# Editing a nanobody against ribosomal protein bL21

The target is large ribosomal subunit protein bL21 from Actinomycetota.

Target sequence: MYAVIATGGKQVRVAEGQQVHVELLGLEQGASVDFTPVLVVDGDTVLATPTQLAGSKVSGRIVGSAAGPKINGFTYKRRTNQRRRYGHRQHYQVVEITSIAKG

Starting nanobody, numbered sequentially: EVQLVESGGGLVQPGGSLTLSCAASGFTVDEYRMAWYRQAPGKKRELVAGINPDLIKFYMDSVKGRFTISRDNAKNSVYLQMNSLRAEDTAVYYCARERYDYDDGSVEILSWGQGTLVTVSS

Folding the sequences together gives this model.
Amino acid sequence: MYAVIATGGKQVRVAEGQQVHVELLGLEQGASVDFTPVLVVDGDTVLATPTQLAGSKVSGRIVGSAAGPKINGFTYKRRTNQRRRYGHRQHYQVVEITSIAKG
Amino acid sequence: EVQLVESGGGLVQPGGSLTLSCAASGFTVDEYRMAWYRQAPGKKRELVAGINPDLIKFYMDSVKGRFTISRDNAKNSVYLQMNSLRAEDTAVYYCARERYDYDDGSVEILSWGQGTLVTVSS
Repeated sequence: MYAVIATGGKQVRVAEGQQVHVELLGLEQGASVDFTPVLVVDGDTVLATPTQLAGSKVSGRIVGSAAGPKINGFTYKRRTNQRRRYGHRQHYQVVEITSIAKG
Repeated sequence: EVQLVESGGGLVQPGGSLTLSCAASGFTVDEYRMAWYRQAPGKKRELVAGINPDLIKFYMDSVKGRFTISRDNAKNSVYLQMNSLRAEDTAVYYCARERYDYDDGSVEILSWGQGTLVTVSS
């Protein structure tokens, strides 16, 4: 069984026990995180619509952080959140997937 | 113009349940990170649970499995369902509207509610 979760503007396929990199959530290590899946696949069963996914949950725990490749460029922000252009390294939190529950 | 109004606090016995509500006005709750904090007597205000615009929910370790955060966009409200309450959950609970910066992971609290008291006692 696996699920697809949406985080940081992208979709990530996850299974129980997997560690995944997600964009920073501003959370400390040990914090619990629940995602609402956009897809759950369990053998021949596929849950893909909001009604089919109702009550479904992907649970995880923050177990660490990681740095990604250094990025250079201009980042457009909404008018209330403007950034100057400079080089920086993308940072991620590492989430261990502890359970996938169907609704 | 922005307001957060908490309700649902009260006196409850250990093992009991309460549902806290946070009614928002002046903004839409699905555009901001919304969170519940609590402050017990003599302690710092601490994060309890939160919900991002993309429906990621998060909880402090001591409340995971007992508390559930949810959001109702039609009612422009955020809820905290508290089950299996313990004496150490006694605190004033505050609703907060937060700006989350995805570049550095920082969180800025933009608005607080007035708080609702939860007392867990025999």

All structures and binding effects here are computed, and would need experiments to confirm them.

## Round 1

What does Y100->R do in the binder's CDR3?

Prediction: Binding is expected to stay about the same. Y100 packs against target L24 and L25 and hydrogen-bonds to their backbone. Arginine keeps the L24 bond and adds a salt bridge to target E23, which may offset the lost contacts. The starting design remains the parent sequence, on which further edits are made.

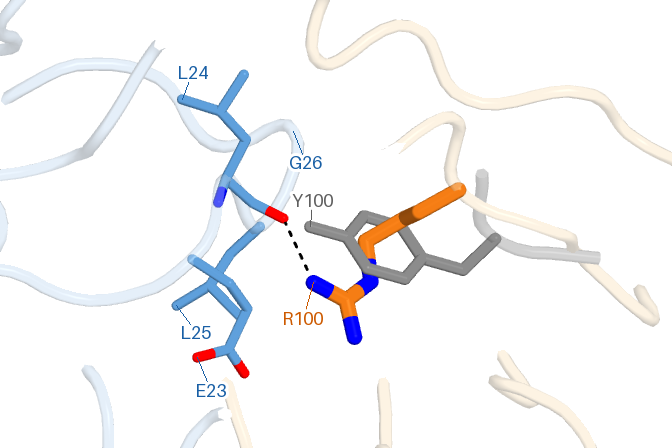
Y100->R beside target E23, L24 and L25, with the old side chain gray, the new one orange and target residues blue. Dashes in these pictures mark polar contacts in a single prediction; the text goes by what most predictions agree on, which may be fewer bonds.

## Round 2

How do Y102->N and D103->K fare together in CDR3?

Prediction: The pair is predicted to improve binding. Y102 gives up its packing against target K77, and D103 its salt bridge to that lysine. N102 instead packs against and hydrogen-bonds to target E23, while K103 only grazes target L24 and H88. The E23 contact may help, but neither edit is tested alone. Both enter the parent sequence.

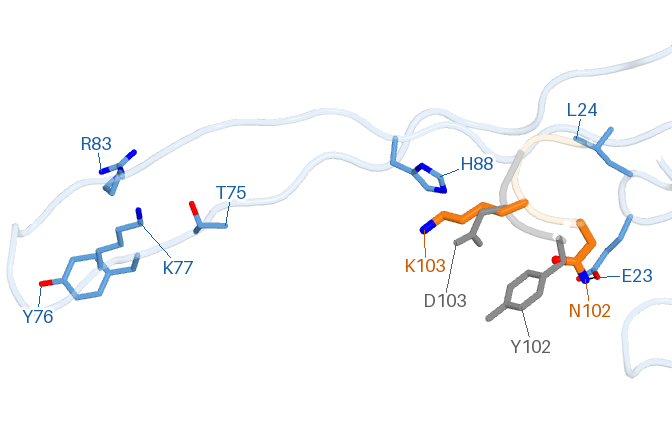
Y102->N and D103->K with target E23, L24, K77 and H88.

## Round 3

What follows from I56->T and F58->L in CDR2?

Prediction: The calculation strongly disfavors the pair, and it is dropped. In the parent sequence, I56 rests against target F35 and F58 against target L27. The variant cannot be placed reliably, so weakened hydrophobic packing is only a possible explanation.

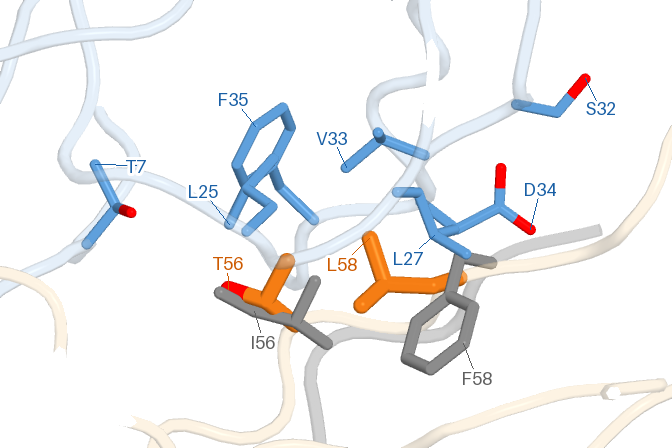
I56->T and F58->L with target T7, L27 and F35.

## Round 4

How does CDR3 take D101->S with G105->H?

Prediction: These edits are expected to reduce affinity. Binder position 101 has no stable contact before or after. H105 packs against target L24, which glycine only brushes, but binder N102 loses its hydrogen bond to target E23, suggesting an unhelpful shift of the loop. Neither edit is kept.

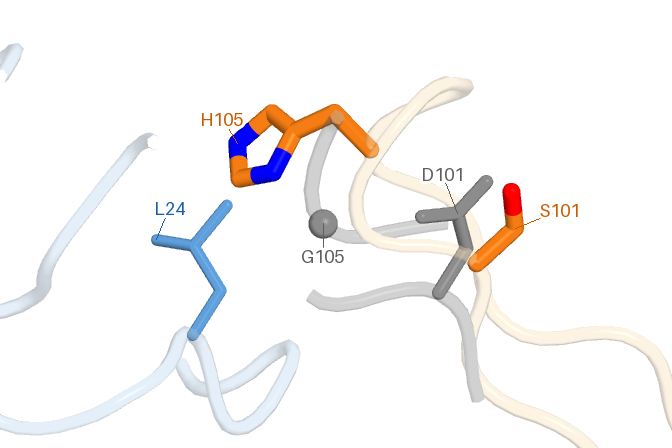
D101->S and G105->H near target L24, with the old binder laid onto the new pose.

## Round 5

What if F58->M in CDR2 accompanies Y100->M and K103->S in CDR3?

Prediction: This variant is predicted to bind far worse and is set aside. It removes the aromatic rings lying against target L27 and L25, along with a lysine that makes little contact. No dependable pose emerges to show which change matters.

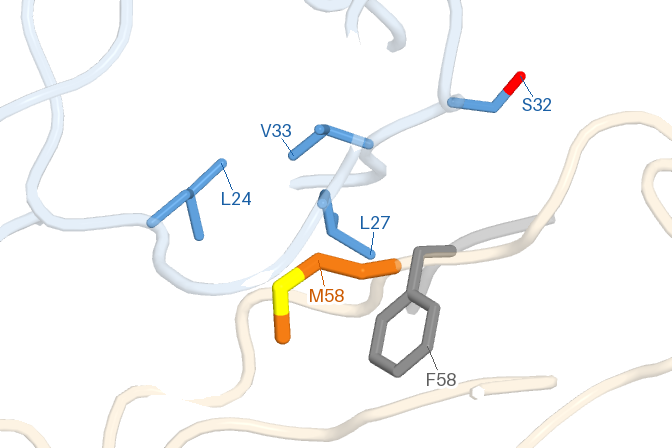
F58->M with target L27, S32 and V33.

## Round 6

What comes of combining Y100->R, K103->Y and G105->H?

Prediction: A large loss of affinity is expected, so the parent sequence stands. Y100 packs against target L25 beforehand, while binder positions 103 and 105 only skim the surface. The altered CDR3 yields no trustworthy placement, leaving the loss unexplained by contacts.

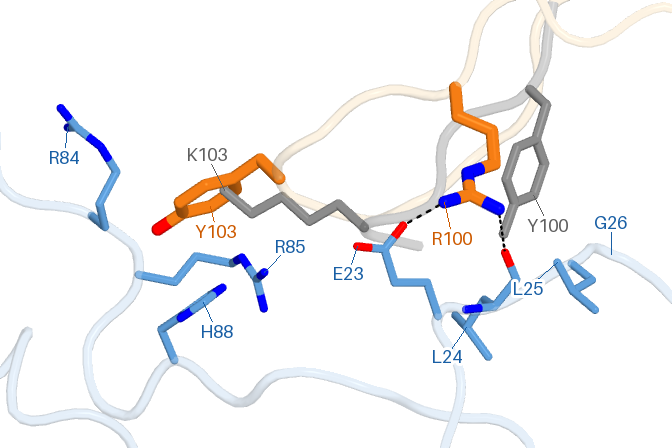
Y100->R and K103->Y with target E23, L24, L25 and H88.

## Round 7

Does adding a hydroxyl through F58->Y matter?

Prediction: The edit is predicted to impair binding and is not retained. Both rings pack against target L27, so the contacts do not explain the difference. A polar hydroxyl may be poorly accommodated beside this leucine.

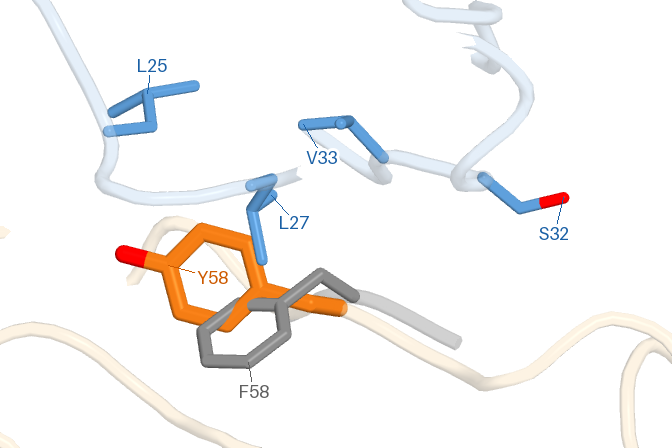
F58->Y with target L25, L27, S32 and V33.

## Round 8

What happens when F58->A leaves just a methyl group there?

Prediction: Alanine is expected to enhance affinity. Binder position 58 switches from target L27 to L25. Binder R33 also gains packing against L25, and framework L47 meets target G26 and L27. Removing the ring plausibly lets the surfaces settle closer, outweighing the loss of binder K64's salt bridge to target D34 and binder N102's hydrogen bond to target E23. A58 joins the parent sequence.

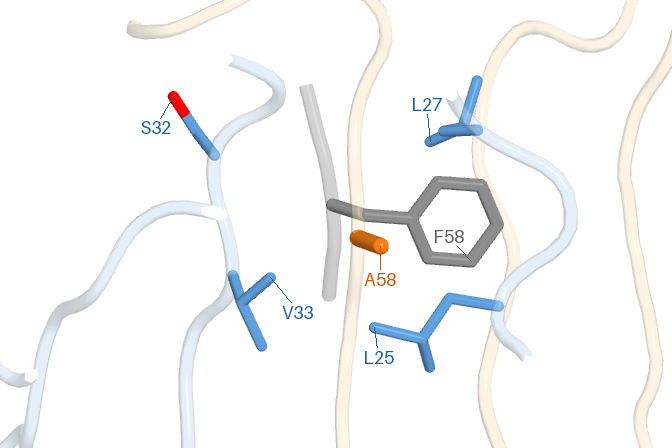
F58->A with target L25, L27, S32 and V33.

## Round 9

How does Y100->R behave in this parent sequence?

Prediction: Computed binding is essentially unchanged, and tyrosine stays. Y100 now packs against target E23 and L24 and bonds to the L24 backbone, whereas arginine keeps only the L24 packing. Binder D54 also loses contacts with target A6 and G8, and binder N102 with target Q90. Why these losses cost so little is unclear.

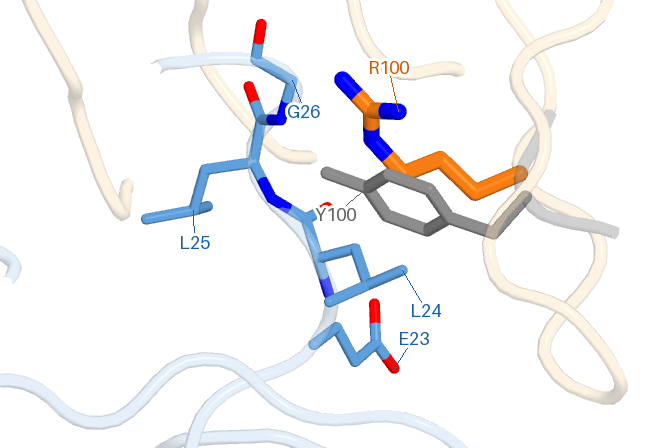
Y100->R with target E23, L24, L25 and G26.

## Round 10

What is the effect of Y59->L in CDR2?

Prediction: Leucine is disfavored by the calculation, so Y59 remains. The main-chain hydrogen bond with target S32 survives, but binder Y100 loses its bond to the target L24 backbone. The ring at position 59 may help orient the binder in a way that backbone pairing alone cannot.

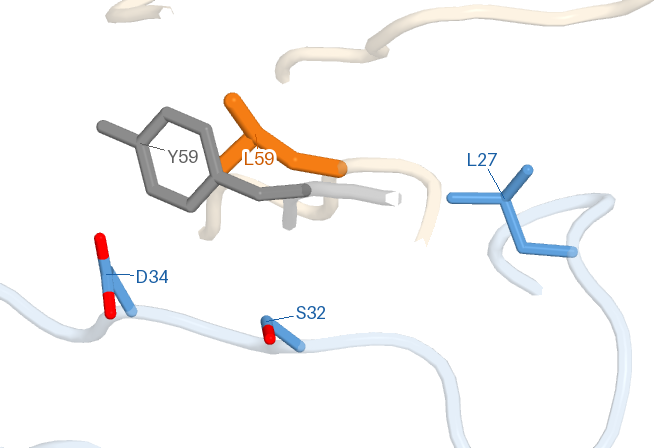
Y59->L with target L27, S32 and D34.

## Round 11

How do Y59->D, N102->S and G105->P act together?

Prediction: They are predicted to impair binding severely and are discarded. Beforehand, Y59 pairs with the backbone of target S32, N102 rests against target Q90, and G105 makes only glancing contact. The variant's pose is uncertain. A new charge in CDR2 or a rigid proline in CDR3 could each contribute.

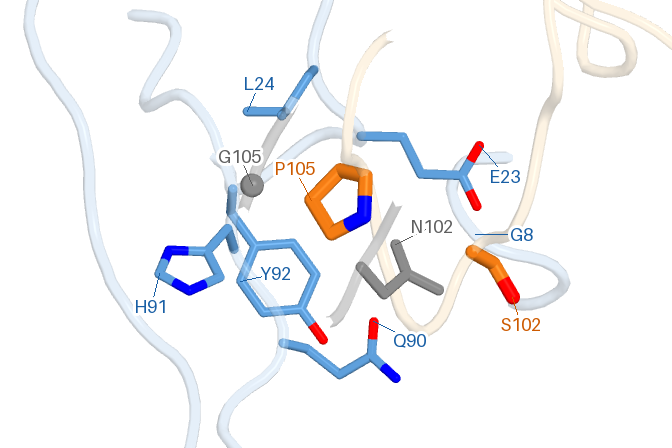
N102->S and G105->P near target L24, Q90 and H91, with the variant laid onto the earlier design's pose.

## Round 12

What about A58->F alongside Y59->L?

Prediction: Much weaker binding is expected, and neither edit carries forward. A58 packs against target L25 and Y59 pairs with target S32, but their replacements cannot be located with confidence. The result is consistent with the single edits, which favor alanine at 58 and tyrosine at 59.

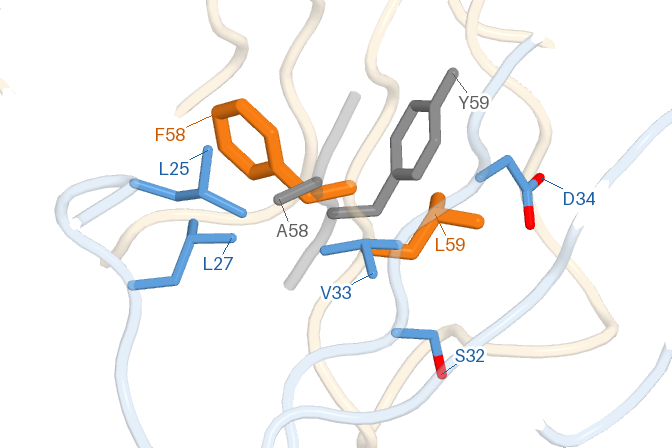
A58->F and Y59->L with target L25, L27 and S32.

## Round 13

And if A58->F comes with N102->E?

Prediction: This combination is predicted to bind worse, leaving the parent sequence unchanged. F58 meets target L27 and V33 in place of L25, while binder R33 and L47 lose the packing gained with alanine. Binder position 102 moves from target Q90 to E23, bringing two negative charges together. Both bulk and repulsion may contribute.

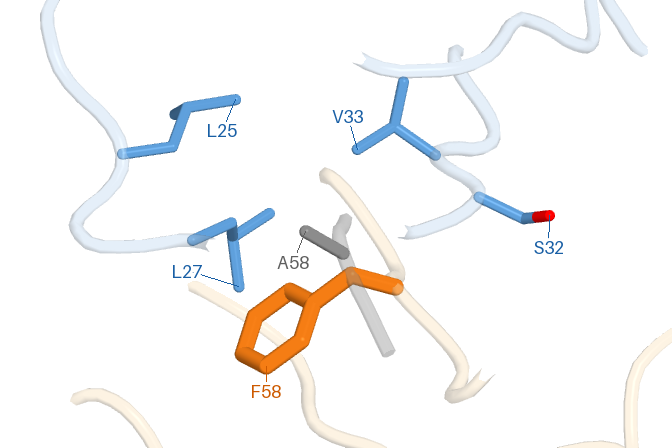
A58->F with target L25, L27 and V33.

## Round 14

Where do I56->T and N102->Y lead?

Prediction: Affinity is expected to fall, and the pair is not adopted. I56 packs against target T7, V22 and F35, but the smaller threonine retains only F35. Y102 keeps contact with target Q90 and adds packing and a hydrogen bond to target E23, while binder Y100 loses its bond to target L24. The gains apparently fail to cover the losses.

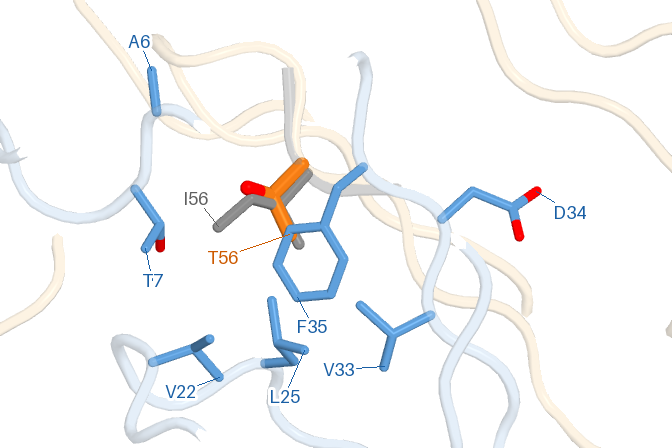
I56->T with target T7, V22 and F35.

## Round 15

What does one extra carbon do in the CDR3 edit V107->I?

Prediction: The calculation favors isoleucine. Valine scarcely reaches target L24, whereas the longer side chain packs against both L24 and L25. Covering these leucines probably outweighs the loss of binder Y100's hydrogen bond to the target L24 backbone. I107 becomes part of the parent sequence.

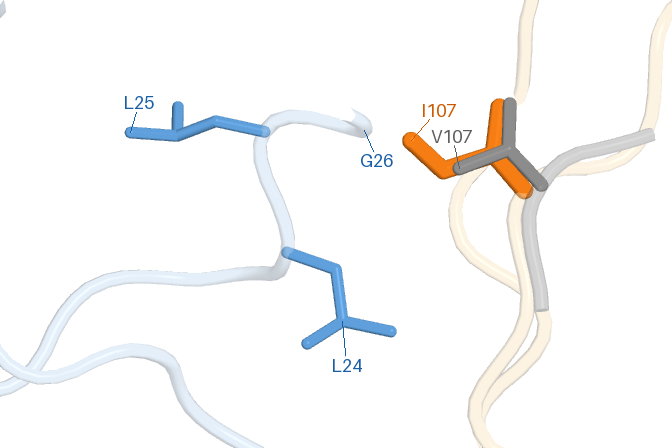
V107->I with target L24, L25 and G26.

## Round 16

How does the interface respond to A58->Y and G105->R?

Prediction: The edits are expected to reduce affinity sharply, and both are dropped. R105 packs against and hydrogen-bonds to target H91, and binder I56 trades target T7 for L25. Binder position 58 shifts from target L25 to L27, while framework L47 loses target G26 and L27. As with phenylalanine, a ring at 58 seems to hold the framework away.

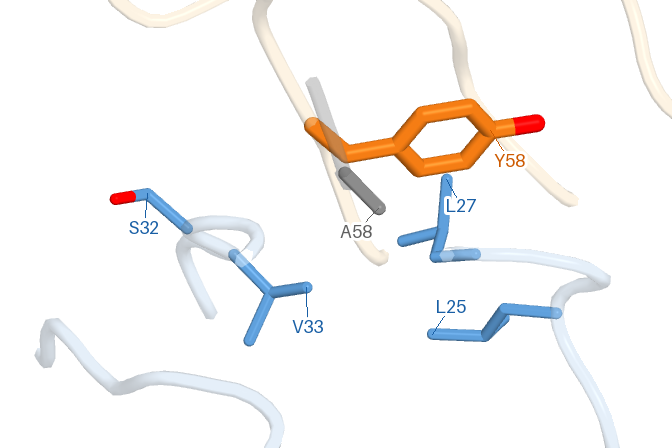
A58->Y with target L25, L27, S32 and V33.

## Round 17

What does R33->W change in CDR1?

Prediction: Tryptophan is predicted to bind far worse, so R33 stays. Both side chains pack against target L25, but only arginine hydrogen-bonds to its backbone. The site appears to suit a flexible hydrogen-bond donor better than a broad, rigid ring.

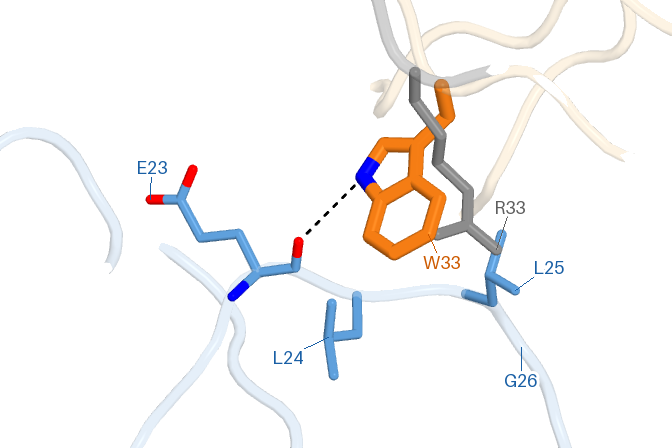
R33->W with target E23, L24 and L25.

## Round 18

What results from N52->L and I56->T in CDR2, together with G105->H?

Prediction: The combination is predicted to improve binding, and all three edits are kept. L52 packs against target L25 and H105 against target H91, where their predecessors hardly reach. T56 retains target F35 but loses T7.

Binder R33 leaves target L25 for a salt bridge with E23 and a hydrogen bond to the L24 backbone. Framework D61 gains contact with target G30, while binder D54 loses target A6. Since I56->T and G105->H otherwise appear only in disfavored combinations, L52 is a tempting explanation, but no variant isolates it.

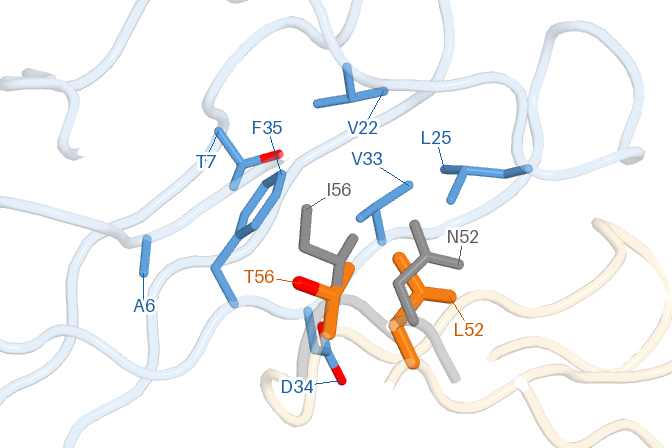
N52->L and I56->T with target T7, L25 and F35.

## What does this target want from a binder?

The best design comes from round 18 and is predicted to bind far better than the starting nanobody. It carries N52->L, I56->T, F58->A, Y102->N, D103->K, G105->H and V107->I, and its interface is modelled with confidence.

Final sequence: EVQLVESGGGLVQPGGSLTLSCAASGFTVDEYRMAWYRQAPGKKRELVAGILPDLTKAYMDSVKGRFTISRDNAKNSVYLQMNSLRAEDTAVYYCARERYDNKDHSIEILSWGQGTLVTVSS

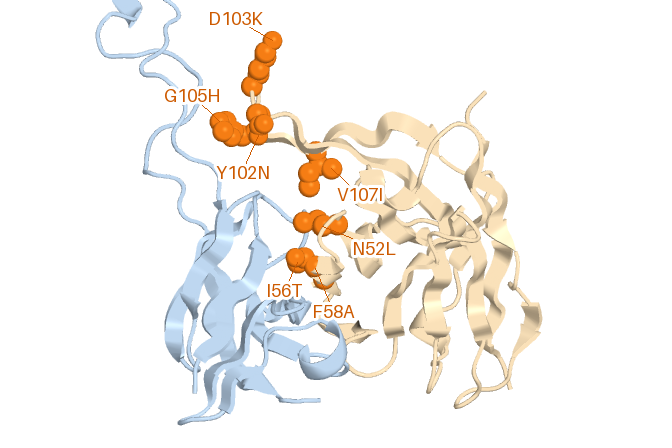
The final complex, with the target pale blue, the binder pale orange and side chains that differ from the start as orange spheres.

The predictions favor close hydrophobic packing around the target loop from L24 to L27, supplied by binder L47, L52, A58, Y100 and I107. The clearest single-edit gains come from a small side chain at 58 and a longer aliphatic one at 107, so the preferred size seems to depend on the room available.

Around that patch, the favored design pairs the backbone of binder K57 and Y59 with target D34 and S32, and directs binder R33 toward target E23 and the loop backbone. Binder T56 and H105 meet target F35 and H91, though their individual value is unresolved. Binder position 100 accepts arginine as a single edit with no predicted gain.

The calculations argue against an aromatic ring at binder position 58, tryptophan at 33 and leucine in place of Y59. More tentatively, they disfavor an acidic residue at 102 beside target E23.